The target is a restriction endonuclease, or possibly one domain of it, from the class of enzymes that cut DNA at specific sequences. The site in question combines a helical face with an adjacent loop, and the design placed against it is a three-helix minibinder of 74 residues. Every structure and outcome here comes from computational prediction, and no binding has been measured.

Target sequence: MFNTLIATAGEHRRELIELREDIQNVERKLCWHHRRISILEGDTPTDQVRASIAAMTWQTFERHVADLLRRDGCTDVVVRQARTDRGIDITGRAADGRSVAVQCKNRTGRVSVPSAEIQKFAGAARAIGQVDIALSVATCNFSSEAQAIADLSGVITVNRDELEAWSAGARLKALR

Starting binder: NLLDELTDEEYMEINKLAFEILAEYARENPEEYGVTEDMTDLEAFNKFYLKDEDGYYELGDKLIAEKRAEKAAQ

Co-folded model of the target and the binder:
């Protein structure tokens, strides 16, 4: 009886661990969907788009983002060659005339963009004067601290999953 | 810490190296990944990535760690 109780408790412990993992996966999916509807409009990405984004991590990521801006109606889109503007990689103008500045962060691995990169970008956007829309676009996630700083600074973040959706045809609400 | 952070150029170098390693690995294991002789490096890489996303990210983490260790030794 006692040994059977211990074996049953061990089976329940394993089941609880597996359920916790399943709950965490669902929570990640819900967080992604919630964030997607807050910053994107349009259809869900395909798996081929995901592979294409991963392949771009060694290419000129900035050109791809510039093409997405143009697709979403931005004009005067310039990929900056001289980084004298300190962390601003692309400038442009939304269809409604608002000025746009973009930071691009091309990363592999499971690293996250740290808050210092957001602070640097926000400072650079302020230094050039009137920037109506500030985007930080990454091929990875942003740390929770980076996201908190972005929210306080008025910087809109686009992480890997959102970039994949944007690349697949979804549109950024901030540009409308 | 900003002093420990890799530069954008260093990340691009790591991304390029990860691409080259995995495209070659997929070509060396063509039956496993469905790679044919007429595929470009990009197509071979995509075959690896779609089959083993975790392997792509694990290699990236390893290359980043190696670069950080190299910088710390200078």

The target's helical face presents small A51, A54 and A55 beside charged D47 and R50, while its loop runs from N106 to V111 and carries R107 and R110. In the starting model, the binder's first helix meets the loop through D8, Y11 and N15. Its second lays F45, Y49 and L50 on the helical face, and its third reaches target R50 with E53 and R110 with D54 and D61.

Each trial mutates the incumbent, the best binder so far, and mutations are carried forward only if the variant replaces it. Mutations come in pairs, so assigning an effect to either one is an inference.

Trial 1 combines N15I and N46M and is predicted to be deleterious. Binder N15 hydrogen-bonds to target N106 and the backbone of T108, which an isoleucine side chain cannot do, while N46 only grazes target A51. The variant cannot be placed reliably, so the lost hydrogen bonds are only a plausible cause.

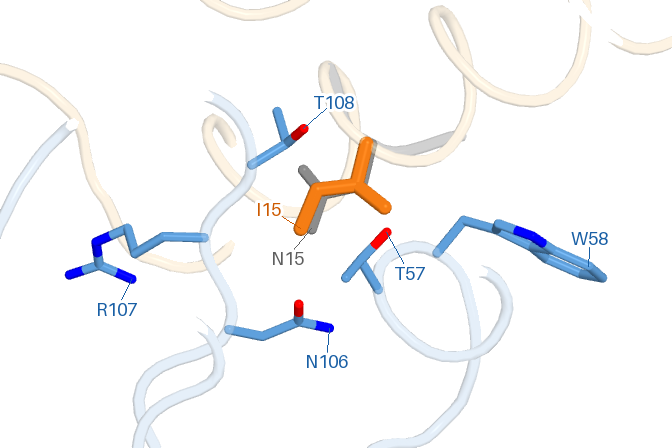
N15I overlaid on the incumbent's pose near target N106 and T108, with the old side chain gray, the new one orange and target residues blue. Each close-up shows one of several predicted models, with close polar atoms joined by dashes; the description keeps to bonds found in a majority of the models.

In trial 2, I14F with F45D is also predicted to be deleterious. Binder I14 hardly reaches target T108, but F45 covers A54 and A55. No dependable pose emerges, perhaps because aspartate puts a charge against methyl groups that offer it no partner.

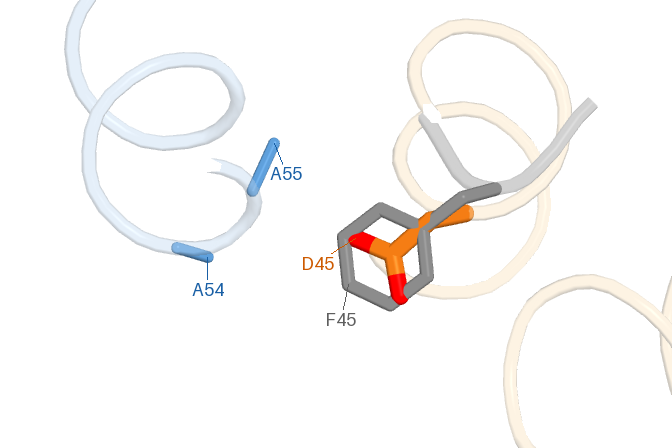
F45D overlaid on the incumbent's pose beside target A54 and A55.

Trial 3 tries N15H and D61E, with a deleterious predicted effect. Binder D61 forms a salt bridge with target R110 and a hydrogen bond to its backbone. Histidine remains polar and glutamate acidic, but their altered shapes may not suit the loop; the model leaves the variant's position uncertain.

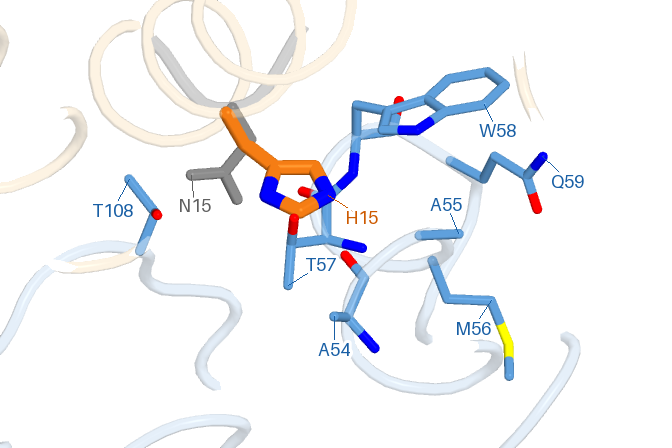
N15H overlaid on the incumbent's pose near target T57, W58 and T108.

Trial 4 pairs F19Y with D61E, and the prediction is deleterious. Binder F19, in the first helix, has no persistent target contact, and again the pose is unresolved. Suspicion falls on the longer acid at 61, although it has not been tested alone.

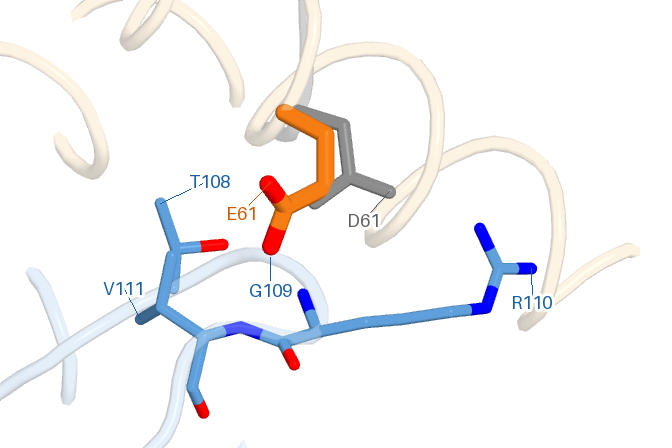
D61E overlaid on the incumbent's pose beside target T108 to V111.

Trial 5 introduces M12E and N46V, which are predicted to be strongly beneficial. Where binder M12 merely brushed target Q59, E12 rests against T57 and W58 and hydrogen-bonds to the W58 backbone. V46 settles onto target A51, a nonpolar match that asparagine scarcely made. The binder shifts, and its N15 gives up a hydrogen bond to N106 and its packing against T108. Either new contact could account for the gain, and this variant becomes the incumbent.

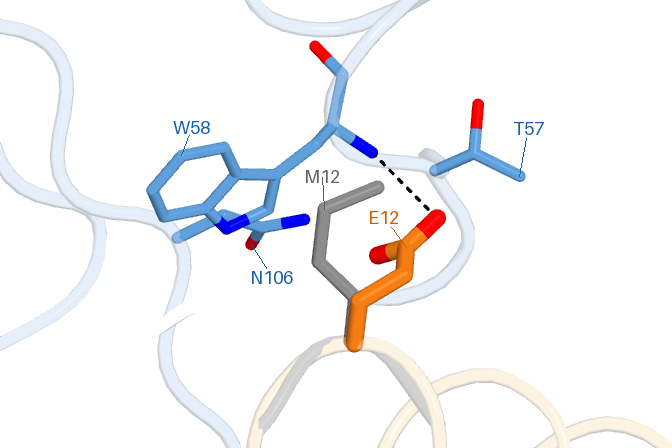
M12E near target T57, W58 and N106, with the old binder overlaid on the new pose.

D52M and G60N, in trial 6, are predicted to be strongly deleterious. Binder D52, in a loop, had no lasting contact, whereas M52 reaches target E27 and L30, outside the site. N60 leans on target T108, which binder Y56 no longer packs against. The shifted pose also brings binder E32 near target E27, where repulsion may outweigh a new hydrogen bond from binder Y25.

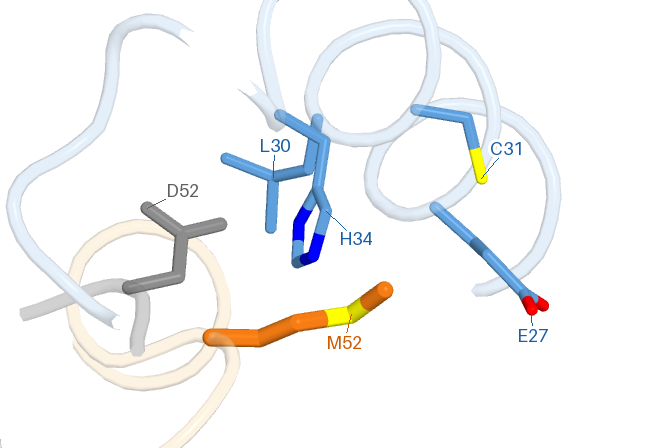
D52M with target E27, L30, C31 and H34.

For trial 7, E32N with D52E, the prediction is deleterious. Neither binder loop position holds a stable contact before or after. As the pose moves, binder N15 loses a hydrogen bond to target T108, and binder Y56 trades packing there for hydrogen bonds to T108 and the A54 backbone. These exchanges do not clearly explain the result.

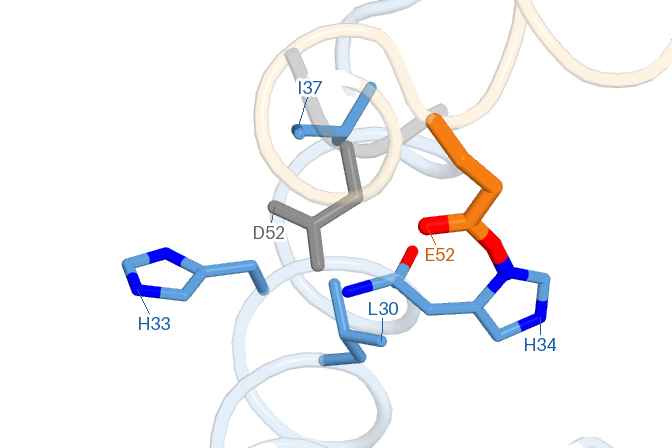
D52E near target L30, H33, H34 and I37.

Trial 8 makes D8Y and L50I and is predicted to be strongly deleterious. Binder D8 forms salt bridges with target K105 and R107; tyrosine abandons them to lie against W58 and R83. I50 keeps leucine's contact with target D47 but loses Q48. Binder E5 picks up R107 in the shifted pose, apparently too little to replace the acid at 8.

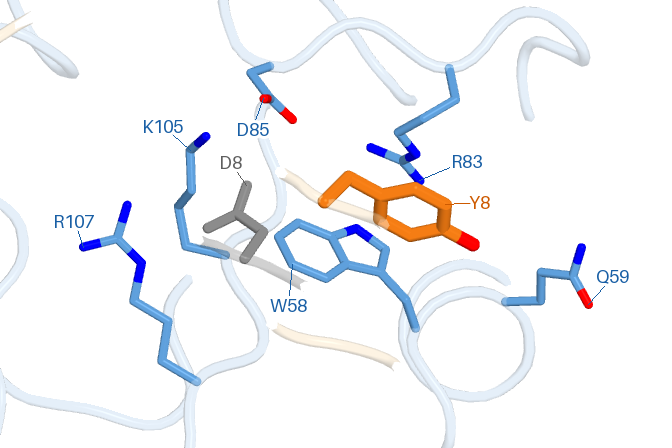
D8Y among target W58, R83, K105 and R107.

A strongly deleterious effect is predicted for E12W with Y25K in trial 9. Binder position 25 stays clear of the target. W12 still lies against target T57 and W58 but loses the backbone hydrogen bond, and binder Y56 and D61 lose packing on the target loop. This suggests that position 12 needs a hydrogen-bond acceptor more than bulk.

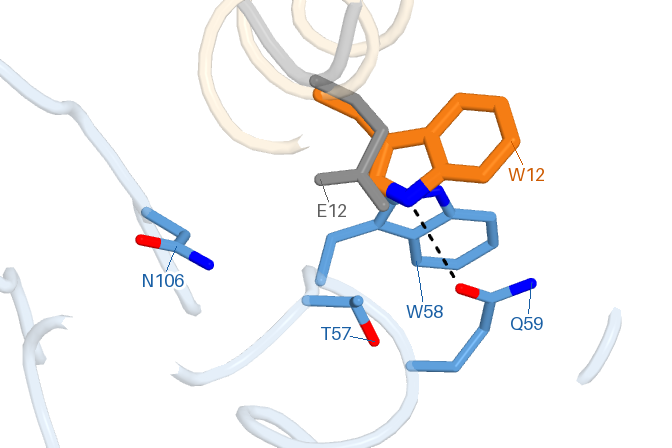
E12W beside target T57, W58, Q59 and N106.

Trial 10 brings in D54E and G60M, predicted to be beneficial. Binder E54 preserves the salt bridge with target R110, and M60 covers target G109, which glycine only skimmed. A target glycine leaves its backbone exposed, plausibly suiting a flexible nonpolar side chain. The pose adjusts so that binder E5 pairs with R107 and Y11 meets V111, while N15 loses a hydrogen bond to T108 and D61 keeps only its salt bridge to R110. Both mutations join the incumbent.

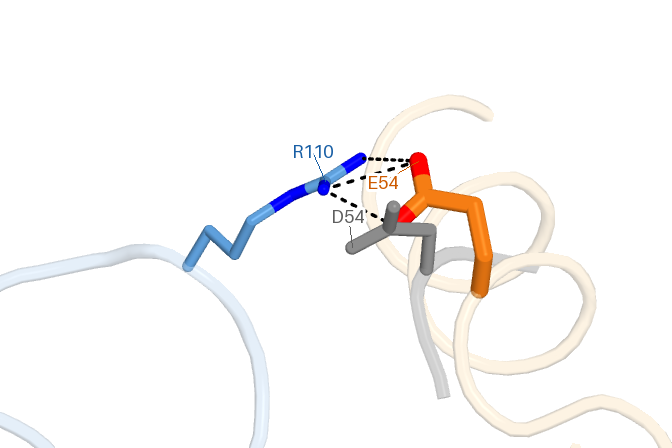
D54E with target R110.

In trial 11, N15Q and E28Y are predicted to be strongly deleterious. Binder N15 now hydrogen-bonds to the backbone of target N106; Q15 instead bonds to N106 itself and the T108 backbone, nestling against both residues. Position 28 remains out of contact. The pose shifts, but these richer contacts give no evident reason for the loss.

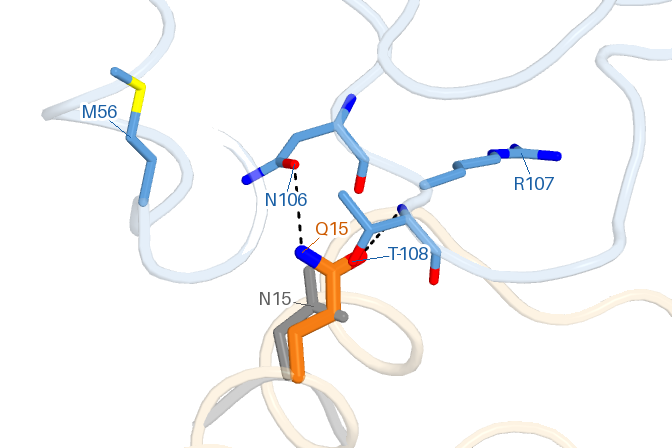
N15Q near target N106, R107 and T108, with the old binder overlaid on the new pose.

Trial 12, L2Y with Y49W, gives a deleterious prediction. Binder position 2 loses a faint contact with target A116, and W49 covers R50, A51 and A54 just as tyrosine did. The larger ring gains no partner and may contribute to a shift in which binder Y56 swaps packing against T108 for a hydrogen bond.

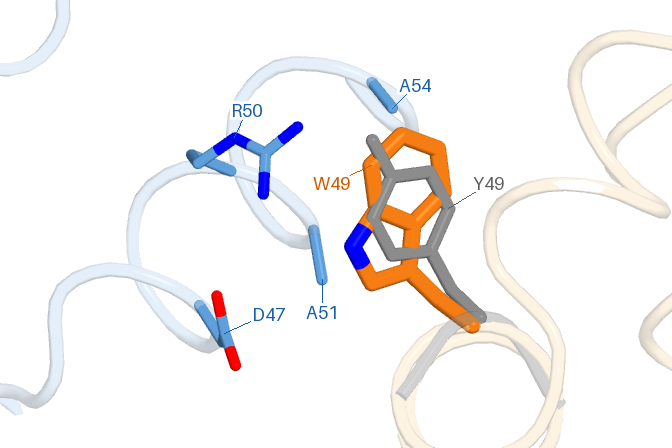
Y49W against target R50, A51 and A54, with the old binder overlaid on the new pose.

L6V and K62R make up trial 13 and are predicted to be deleterious. Binder position 6 just skirts target R107 with either side chain, and position 62 has no regular partner. The pose moves, but the contacts leave this outcome unexplained.

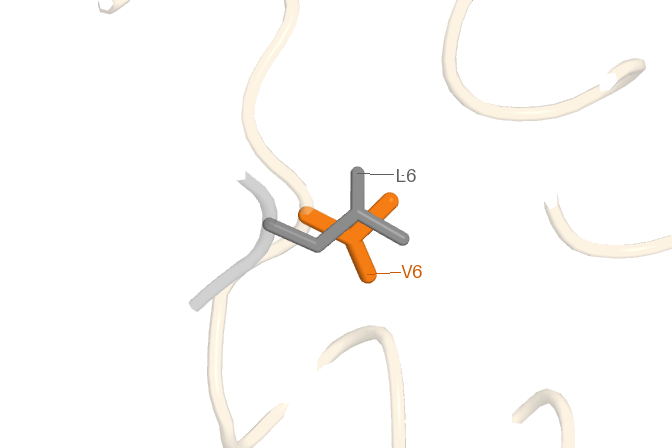
L6V, with no target residue close enough to be drawn.

Trial 14 tests L50K and D61E, for a strongly deleterious predicted result. Binder L50 sits against target D47, but lysine only grazes D47, Q48 and A51, forming no salt bridge despite the nearby acid. E61 retains the bridge to R110. Lost packing at 50 is a likely contributor, though D61E has also appeared in earlier losing pairs.

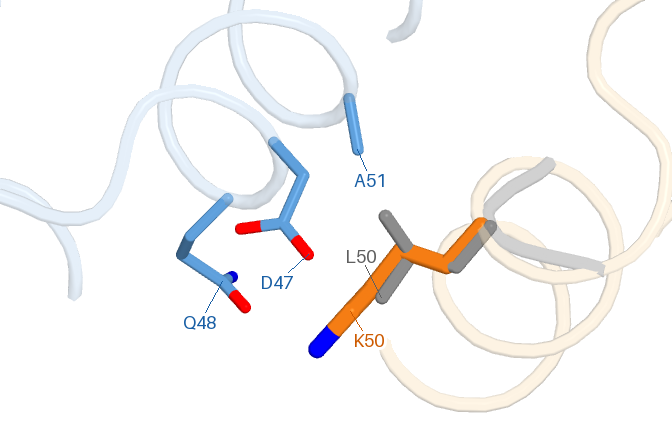
L50K near target D47, Q48 and A51, with the old binder overlaid on the new pose.

With Y49E and D52N, trial 15 is predicted to be strongly deleterious. Binder D52 has no consistent contact, but the Y49 ring spans target R50, A51 and A54. The variant has no trustworthy pose, suggesting that a possible charge pair with R50 cannot replace that broad surface.

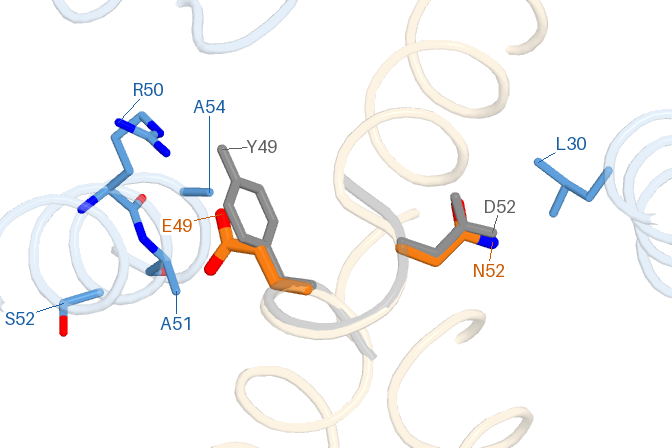
Y49E and D52N overlaid on the incumbent's pose near target L30, R50, A51 and A54.

Trial 16 combines Y49F and E53Y, and the predicted effect is deleterious. Binder F49 keeps the same partners as tyrosine, whereas Y53 forfeits the salt bridge with target R50 and finds nothing in its place. That lost charge pair is the simpler explanation, although the pose also shifts.

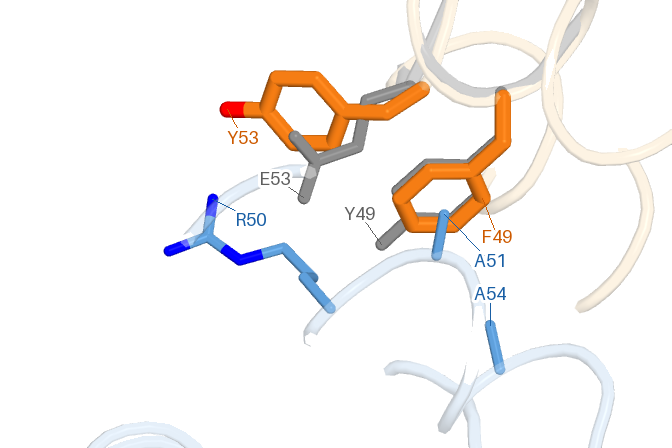
Y49F and E53Y near target R50, A51 and A54, with the old binder overlaid on the new pose.

In trial 17, D8F with L17M is predicted to be strongly deleterious. Binder L17 does not engage the target, while D8 touches W58 and bridges K105 and R107, despite lying near acidic E117. The variant cannot be positioned with confidence. As with tyrosine, removing the charge at 8 probably costs more than a ring can return.

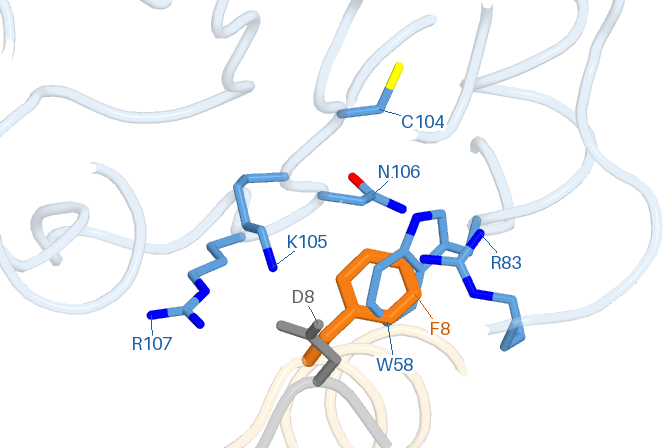
D8F overlaid on the incumbent's pose among target W58, K105 and R107.

Trial 18 makes E28W and D61Y, which are predicted to be strongly deleterious. Binder E28 has no sustained target contact, and tyrosine cannot reproduce the D61 salt bridge with target R110. No reliable pose is found, consistent with a need for a compact acid here.

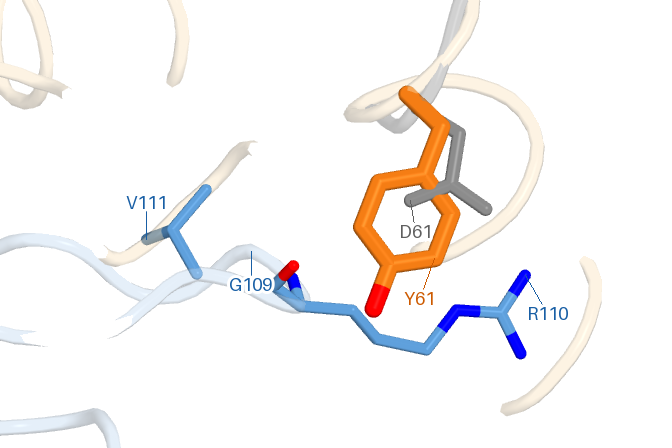
D61Y overlaid on the incumbent's pose beside target G109, R110 and V111.

The best design overall is the incumbent from trial 10, carrying M12E, N46V, D54E and G60M. It is predicted to be a large improvement on the start, and its interface is modelled with confidence.

Final binder: NLLDELTDEEYEEINKLAFEILAEYARENPEEYGVTEDMTDLEAFVKFYLKDEEGYYELMDKLIAEKRAEKAAQ

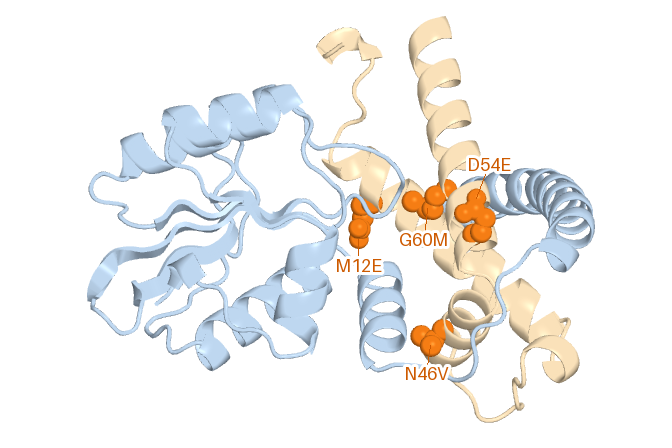
The final complex, with the target pale blue, the binder pale orange and side chains that differ from the start as orange spheres.

For this target, the predictions favor acids facing its basic residues: binder D8 at K105 and R107, E5 at R107, E53 at R50, and E54 and D61 at R110. They favor polar groups at the target's exposed backbone, with E12 at W58 and N15 at N106. Over the alanines of the helical face they favor aromatic F45 and Y49 and nonpolar V46, with L50 alongside at D47. Binder Y11, Y56, Y57, M60 and I64 cover the target loop, and Y57 also hydrogen-bonds to R160.

Bearing in mind that every mutation had a partner, the predictions argue against replacing interface acids with rings, putting charges at binder positions 45, 49 or 50, and substituting N15, D52 or D61, even conservatively. Added bulk or extra contacts alone do not guarantee better predicted binding.